User: What is the target, and where is its binding site?

Expert: It is a putative Se/S carrier protein-like domain-containing protein from Helicobacter sp. MIT 99-5507, possibly just one domain of it. The site centers on a helix, the loop that follows it and the adjoining strand.

User: The binder is a nanobody, and each chain is numbered sequentially, without antibody numbering.

Target: MQKKKNKAMKGYLIFDVDFYAFQVEKLLKQSKISHKITTIPREISSDCGIAIYIDDFSLVDLLLTNYNIPYKFKEIKN

Starting nanobody: QVQLQESGGGLVQAGGSLRLSCAASGRTSDLSTMGWFRQAPGKEREFVTAISWSSGATNYADSVKGRFTISRDNAKNTAYLQMNSLKPEDTAVYYCAGAELLGVTRLEYFAYWGQGTQVTVSS

The two are predicted to dock like this:
């Protein structure tokens, strides 16, 4: 029986300033990691700003570990 | 709001091992990153290692890579630092630290600190 992989956590990367969001977007593009630039969903925050939707938080967090770009992650569960 | 308490420091011979623990209490849902910094006499406090609370992703300073291992037990709100192959230059006060942000290794991003535990490695 094929072992089922752990389900990837999906959600939004949220940044204090848009500059950090664009830095992370560049890294995700270079690493060919699936993502989408969007605005912060109102359900998460009333603040305006750029967020990055991702579908594999562990992969992204591992990628970003050595770049020292601060962020928050807000998981979206279905 | 978050309190951090280190334990496990002490005196050990060069080549030996030591395990530090850092227990978090209070509003621990605010913690995204836990790690250790250290400060030797006359030196600046420096990053040693950190772990993402949720993903388990780790970062290590070059000076400890391959010798130190950080882990966490989310159920106990506790992070552990296994220190192997200790050298006299590892002698320092080790501070447990916590951050609300991910992707951080710089001292100014860590808002929560323990009191520190002394690690002394003799020749």
């Amino acid at each position: 029986m094929q072992k089922k992989k752990n389900k990837a956590m999906k959600g939004y990367l949220i940044f204090d300033v848009d500059f950090y969001a664009f830095q992370v977007e560049k890294l995700l593009k270079q690493s060919k990691i699936s993502h989408k630039i969007t605005t912060i969903p109102r359900e998460i925050s009333s603040d305006c700003g750029i967020a990055i939707y991702i579908d594999d938080f562990s992969l992204v967090d591992l990628l970003l570990t050595n770049y020292n770009i601060p962020y928050k992650f807000k998981e979206i569960k279905n | 709001q978050v309190q951090l308490q280190e334990s496990g420091g002490g005196l050990v011979q060069a080549g030996g091992s030591l395990r530090l623990s850092c227990a978090a209490s209070g509003r621990t849902s605010d913690l995204s990153t836990m790690g250790w910094f250290r400060q030797a006499p006359g030196k600046e406090r420096e990053f040693v290692t950190a772990i993402s609370w949720s993903s388990g992703a780790t970062n290590y300073a070059d000076s400890v890579k391959g010798r130190f291992t950080i882990s966490r037990d989310n159920a106990k709100n506790t992070a552990y630092l296994q220190m192997n192959s200790l050298k006299p230059e590892d002698t320092a006060v080790y501070y447990c630290a916590g951050a609300e942000l991910l992707g951080v290794t710089r001292l100014e991003y860590f808002a929560y600190w323990g009191q520190g535990t002394q690690v002394t490695v003799s020749s």

How do they meet?

Expert: The nanobody's CDR2 rests on the target's helix around Asp61 and Thr65, while CDR3 follows the target from Asn68 to Lys72. All structures and effects on binding here come from computation, not measurement. Each variant is made from and compared with the incumbent, the best design so far.

User: What does G103M do in CDR3?

Expert: It is expected to hurt badly. The binder's Gly103 makes a backbone hydrogen bond with the target's Ile69, and with methionine no reliable complex emerges. So close an approach may leave little room for a side chain.

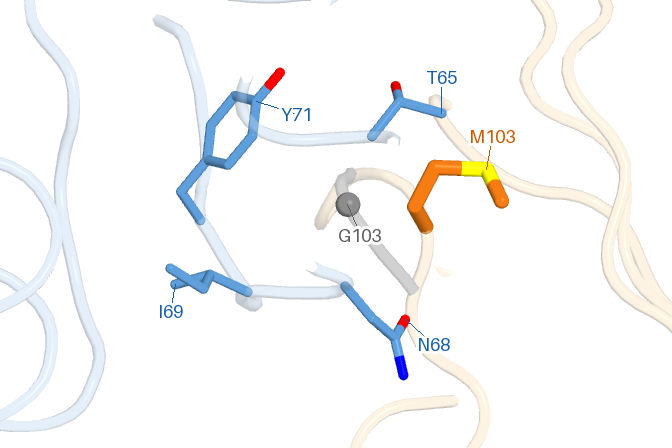
G103M is shown near the target's Thr65, Asn68, Ile69 and Tyr71, with the old residue gray, the new one orange and target residues blue. Only one of the repeated predictions is pictured each time, with dashes for its possible hydrogen bonds; a bond that most other predictions lack is treated as absent in the text.

User: And L102V with R106T, both in CDR3?

Expert: Predicted affinity decreases sharply. The binder's Leu102 packs against the target's Phe57 and Tyr71, while its Arg106 only grazes the target's Asn68. The variant has no dependable binding arrangement. Valine may be too short to reach those rings, but either substitution could be responsible.

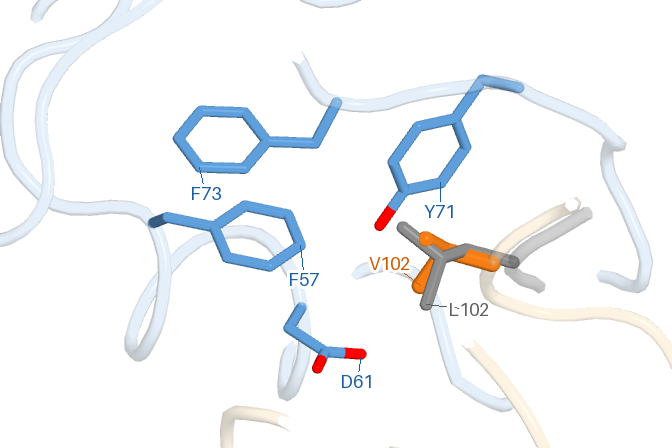
L102V appears beside the target's Phe57, Asp61, Tyr71 and Phe73.

User: How about A57R in CDR2?

Expert: That is computed to be highly unfavorable. The binder's Ala57 sits against the target's Asp61 and Leu62. Arginine could in principle pair with the aspartate, but the model cannot place this variant with confidence, suggesting that the space is too tight.

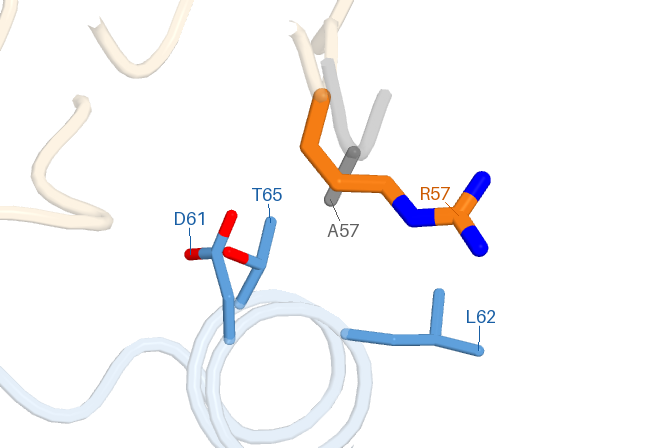
A57R is drawn with the target's Asp61, Leu62 and Thr65.

User: What happens with L101E and T105Q in CDR3?

Expert: The pair is predicted to be harmful. The binder's Leu101 lies against the target's Pro70 and Lys72. Glutamate keeps only the proline contact and brings negative charge near the target's Asp16. The binder's Gln105 trades threonine's side-chain hydrogen bond to the target's Asn68 for one to the Thr65 backbone. Repulsion may outweigh a new salt bridge from the binder's Glu100 to the target's Lys72, though neither substitution is isolated.

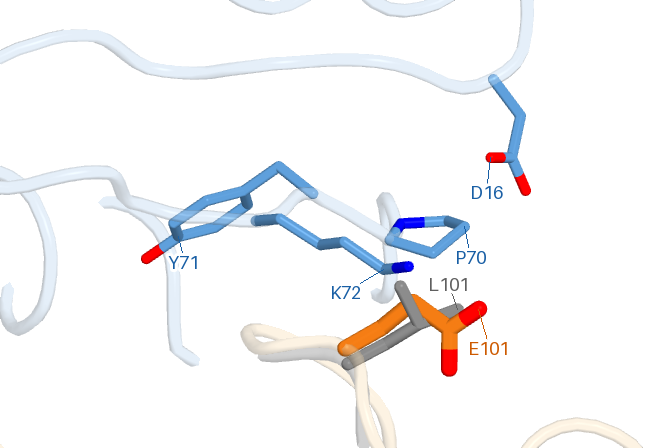
L101E is shown among the target's Asp16, Pro70, Tyr71 and Lys72.

User: What about L102Y with T105W?

Expert: Together they are expected to help. The binder's Tyr102 keeps leucine's packing and its backbone hydrogen bond with the target's Tyr71, and also reaches the target's Phe73. The binder's Trp105 gives up threonine's bonds to the target's Asn68 but lies against Thr65 and hydrogen-bonds to its backbone, as the binder's Asn59 no longer does. Both rings plausibly cover more surface, so the credit cannot be divided. This variant becomes the incumbent.

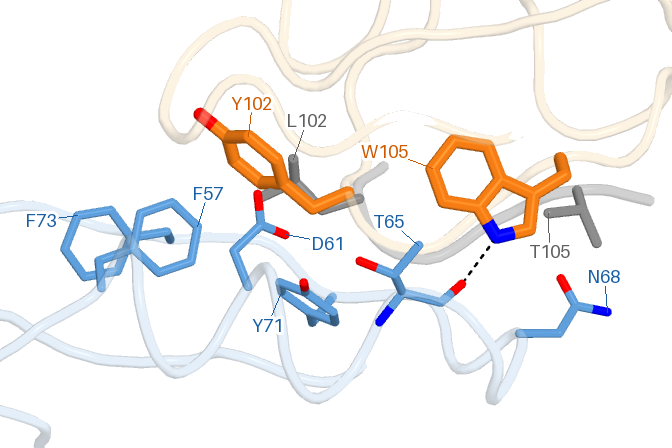
L102Y and T105W appear with the target's Phe57, Asp61, Thr65, Asn68, Tyr71 and Phe73.

User: How does L101Y fare?

Expert: Predicted affinity increases. In the incumbent, the binder's Leu101 packs only against the target's Lys72. Tyrosine spreads across the target's Asp16, Pro70, Tyr71 and Lys72 and hydrogen-bonds to Asp16, so a broad, flat side chain seems to suit this patch. The binder also gains a salt bridge from Glu100 to the target's Lys72 and hydrogen bonds from Arg106 to the target's Asn68. The new incumbent carries L101Y, L102Y and T105W.

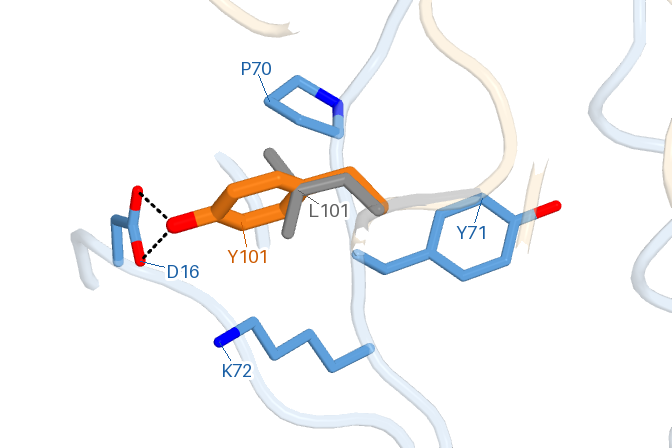
L101Y is drawn against the target's Asp16, Pro70, Tyr71 and Lys72.

User: Suppose S55N in CDR2 is combined with Y101R.

Expert: The combination is predicted to be very harmful. The binder's Arg101 keeps tyrosine's packing partners and forms a salt bridge with the target's Asp16, but sits near the positive Lys72. The binder's Asn55 hydrogen-bonds to the target's Asp61 and Thr65, yet loses serine's packing on Ser58 and Leu62. Neighboring CDR2 contacts shift too. Repulsion, a disturbed CDR2 or both could explain the loss.

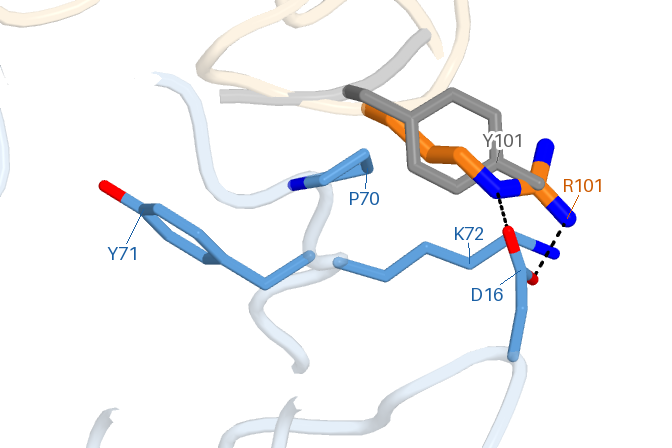
Y101R is shown beside the target's Asp16, Pro70, Tyr71 and Lys72.

User: And Y101F with Y102S?

Expert: Predicted affinity decreases steeply. The binder's Phe101 packs as tyrosine does, without the hydrogen bond to the target's Asp16. The binder's Ser102 holds the backbone bond with the target's Tyr71 but cannot reach Phe57 or Phe73, and several CDR2 contacts disappear. Removing the ring at 102 looks like the costlier change.

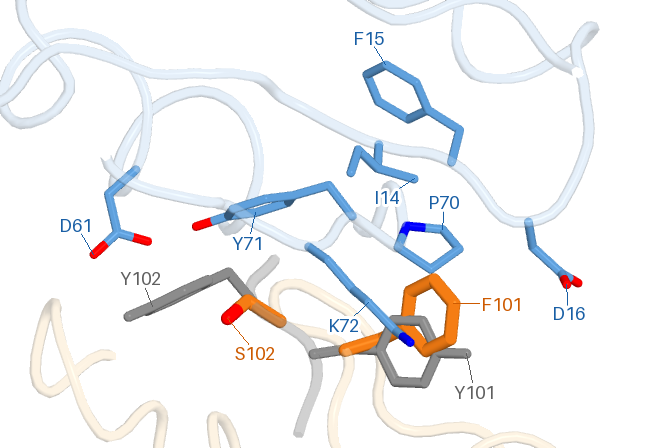
Y101F and Y102S appear near the target's Asp16, Asp61, Pro70, Tyr71 and Lys72.

User: What does Y101F do alone?

Expert: It is predicted to be harmless, with no clear gain, so the incumbent stays. Phenylalanine covers the same target residues as tyrosine, which suggests that the ring matters more than the hydrogen bond to the target's Asp16. It also points to Y102S as the main problem in the previous variant.

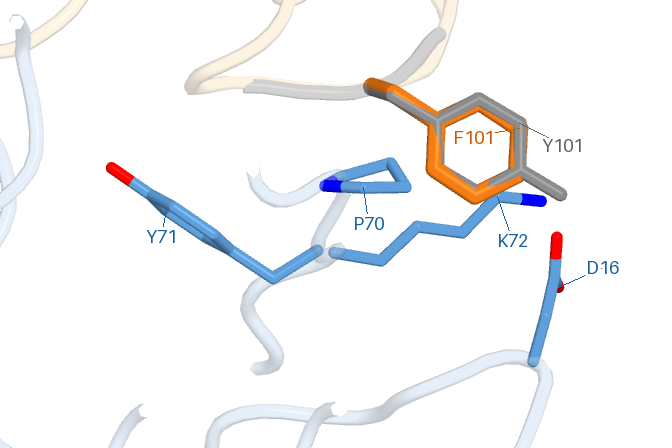
Y101F is drawn with the target's Asp16, Pro70, Tyr71 and Lys72.

User: How about Y102R?

Expert: It is expected to hurt greatly. Arginine still touches the target's Phe57 and Tyr71 and keeps the backbone bond, but loses Phe73. The binder's Ser52 and Ser55 also lose their hydrogen bonds to the target's Asp61, although its Ser54 gains one. A flexible, charged chain is probably a poor replacement for a ring among these aromatic residues.

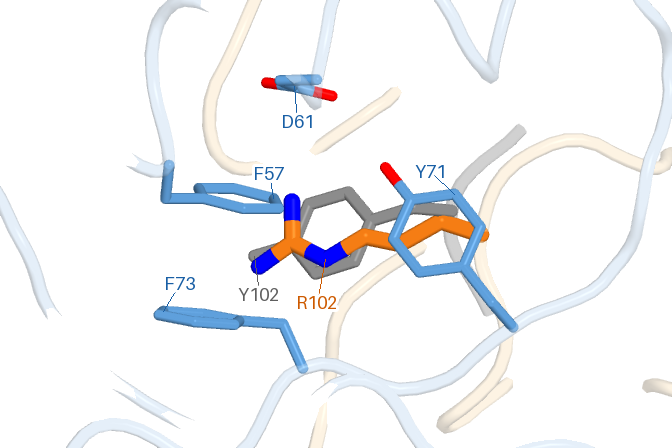
Y102R is shown among the target's Phe57, Asp61, Tyr71 and Phe73.

User: Further along CDR3, what about Y109F?

Expert: Predicted affinity is essentially unchanged, and the incumbent stands. Either ring rests on the target's Pro70, so the hydroxyl appears dispensable. A new contact between the binder's Val104 and the target's Ile69 brings no evident benefit.

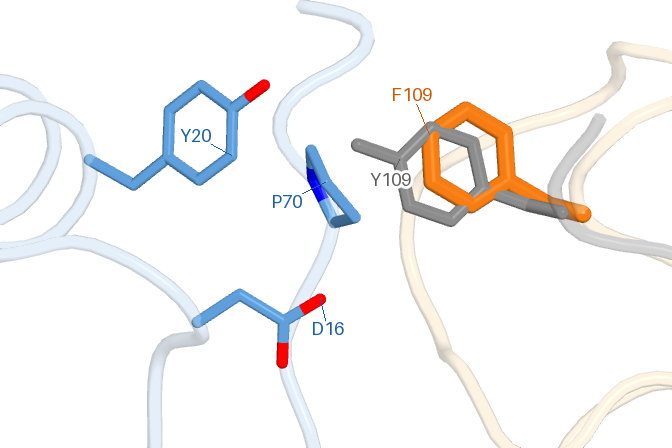
Y109F appears with the target's Asp16, Tyr20 and Pro70.

User: And V104I, also in CDR3?

Expert: The substitution is computed to be neutral and is not kept. Isoleucine, like valine, packs against the target's Asn68 and Pro70. The binder's Arg106 loses its contacts with that asparagine at no apparent net cost, so they may contribute little.

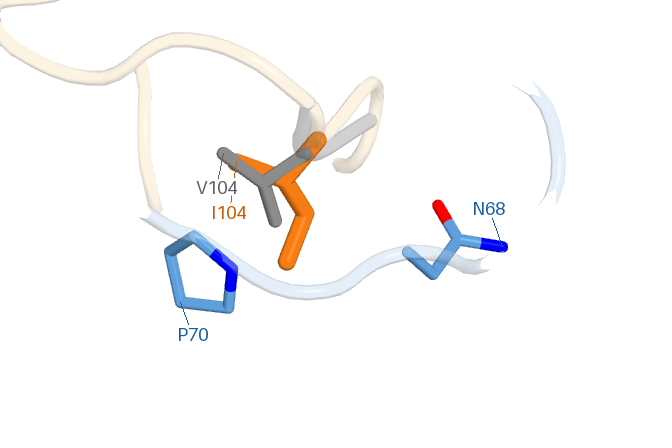
V104I is drawn beside the target's Asn68 and Pro70.

User: What comes of E100K with G103V?

Expert: They are computed to be strongly unfavorable, and no trustworthy complex results. Lysine at binder position 100 would replace a salt bridge to the target's Lys72 with like charges. Valine adds a branched side chain where the binder's Gly103 meets the backbone of the target's Ile69. Either could be enough.

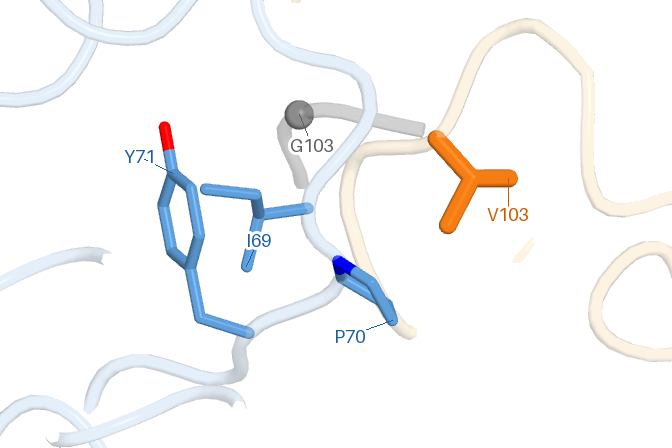
G103V is laid onto the incumbent's pose near the target's Ile69, Pro70 and Tyr71.

User: What about G103R by itself?

Expert: A large decrease in affinity is predicted. Arginine forms a salt bridge with the target's Asp61, hydrogen-bonds to the backbone of Asp61 and Leu64, and packs against Thr65, Ile69 and Tyr71. However, glycine's backbone bond with the target's Ile69 is gone, as are several CDR2 contacts with the helix. The side chain apparently makes room for itself at the expense of the existing fit.

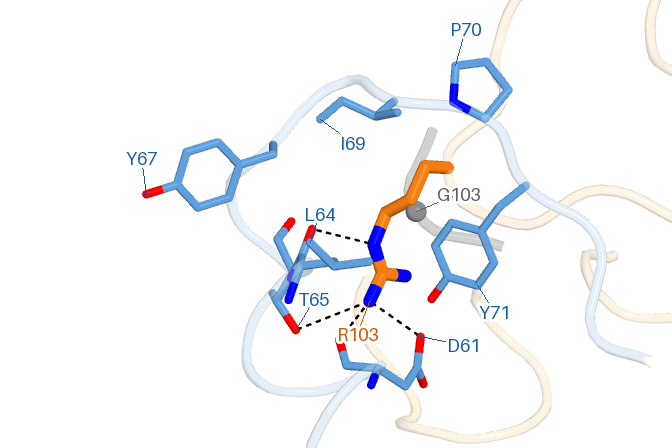
G103R is shown with the target's Asp61, Leu64, Thr65, Ile69 and Tyr71.

User: How do Y101H and Y102R do together?

Expert: They are expected to hurt severely. The binder's His101 keeps the hydrogen bond to the target's Asp16 but no longer touches Tyr71. The binder's Arg102 forms a salt bridge with the target's Asp61 and again misses Phe73. Since Y102R alone is predicted to be very harmful, histidine's own effect is unclear.

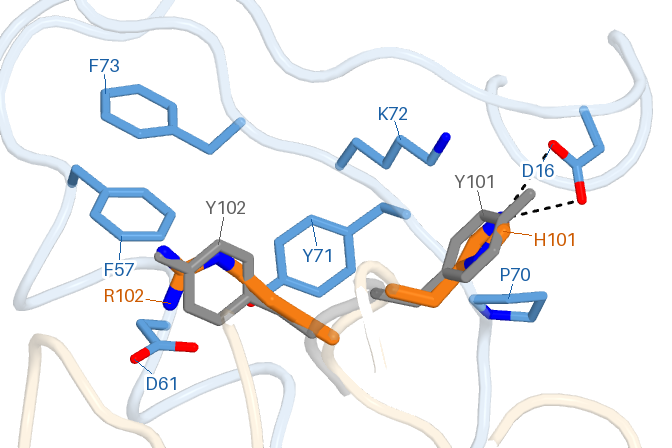
Y101H and Y102R appear among the target's Asp16, Phe57, Asp61, Tyr71, Lys72 and Phe73.

User: And S55D with Y102R?

Expert: This pairing is predicted to be highly harmful, with no credible placement on the target. The binder's Ser55 hydrogen-bonds to the target's Asp61, which an aspartate would probably repel. Replacing the binder's Tyr102 also removes the ring that reaches the target's Phe73, so the blame cannot be pinned on S55D.

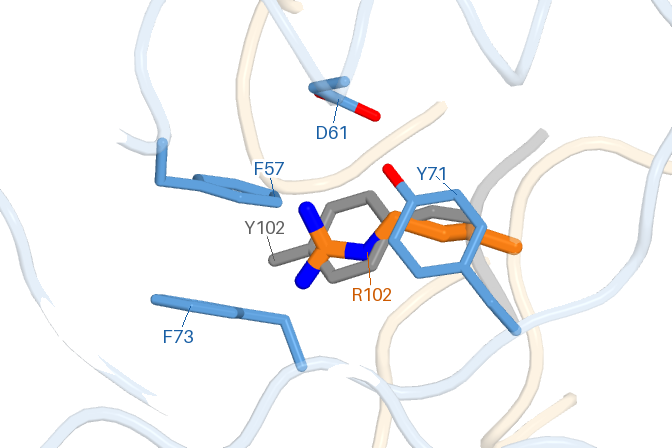
Y102R is drawn near the target's Phe57, Asp61, Tyr71 and Phe73.

User: What does V104K do?

Expert: Predicted affinity decreases. Lysine touches the target's Asn68 and Pro70 as valine does, but hydrogen bonds vanish around it: from the binder's Gly103 to the target's Ile69, and from the binder's Trp105 backbone and Arg106 to the target's Asn68. Valine and isoleucine, both branched and nonpolar, may hold this stretch of CDR3 in shape better.

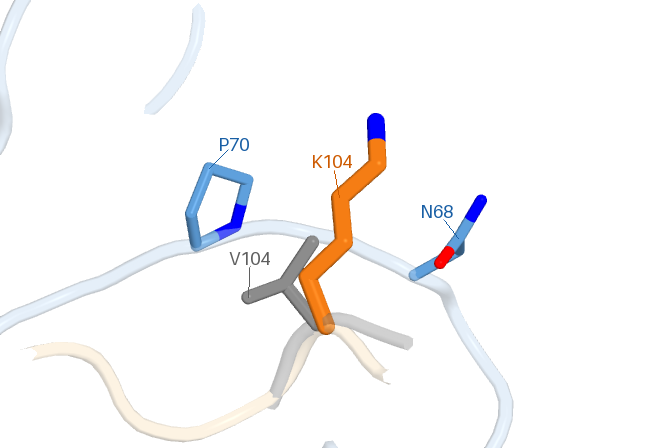
V104K is shown beside the target's Asn68 and Pro70.

User: Which design is best overall?

Expert: It is the incumbent with L101Y, L102Y and T105W. Its predicted affinity is far higher than the starting nanobody's, and its interface is modelled with confidence.

Final nanobody: QVQLQESGGGLVQAGGSLRLSCAASGRTSDLSTMGWFRQAPGKEREFVTAISWSSGATNYADSVKGRFTISRDNAKNTAYLQMNSLKPEDTAVYYCAGAEYYGVWRLEYFAYWGQGTQVTVSS

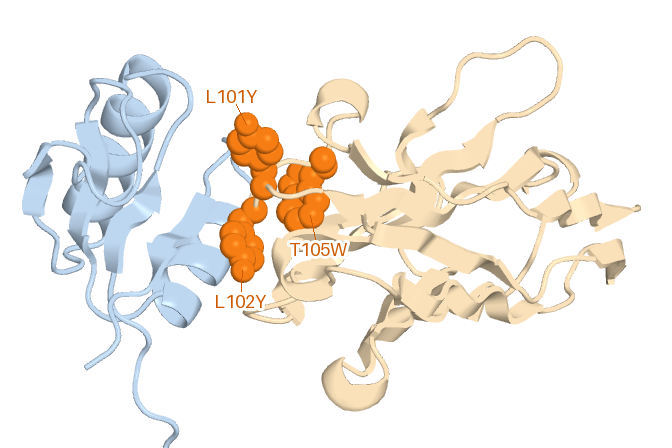
The whole final complex is shown with the target pale blue, the binder pale orange and the side chains that differ from the start as orange spheres.

User: What does this target want from a binder?

Expert: The predictions favor a CDR3 that pairs its backbone with the target's Ile69 and Tyr71 and lays rings alongside. That means tyrosine or phenylalanine at binder position 101, over the target's Pro70 and Lys72, and tyrosine at 102, against Phe57, Tyr71 and Phe73. Tryptophan at 105, on the target's Thr65, is supported only together with Tyr102. Binder position 103 is best left as glycine, 104 takes valine or isoleucine, and 109 accepts tyrosine or phenylalanine. The binder's Glu100 complements the target's Lys72, while the small Ser55 and Ala57 in CDR2 fit the helix near the target's Asp61.

The predictions disfavor side chains at binder position 103, serine or arginine at 102, lysine at 104 and arginine at 57. Charge at 101, between the target's oppositely charged Asp16 and Lys72, also looks risky, as does replacing the binder's Ser55, though both are seen only in paired substitutions. Here, a new salt bridge is not expected to make up for lost packing or backbone pairing.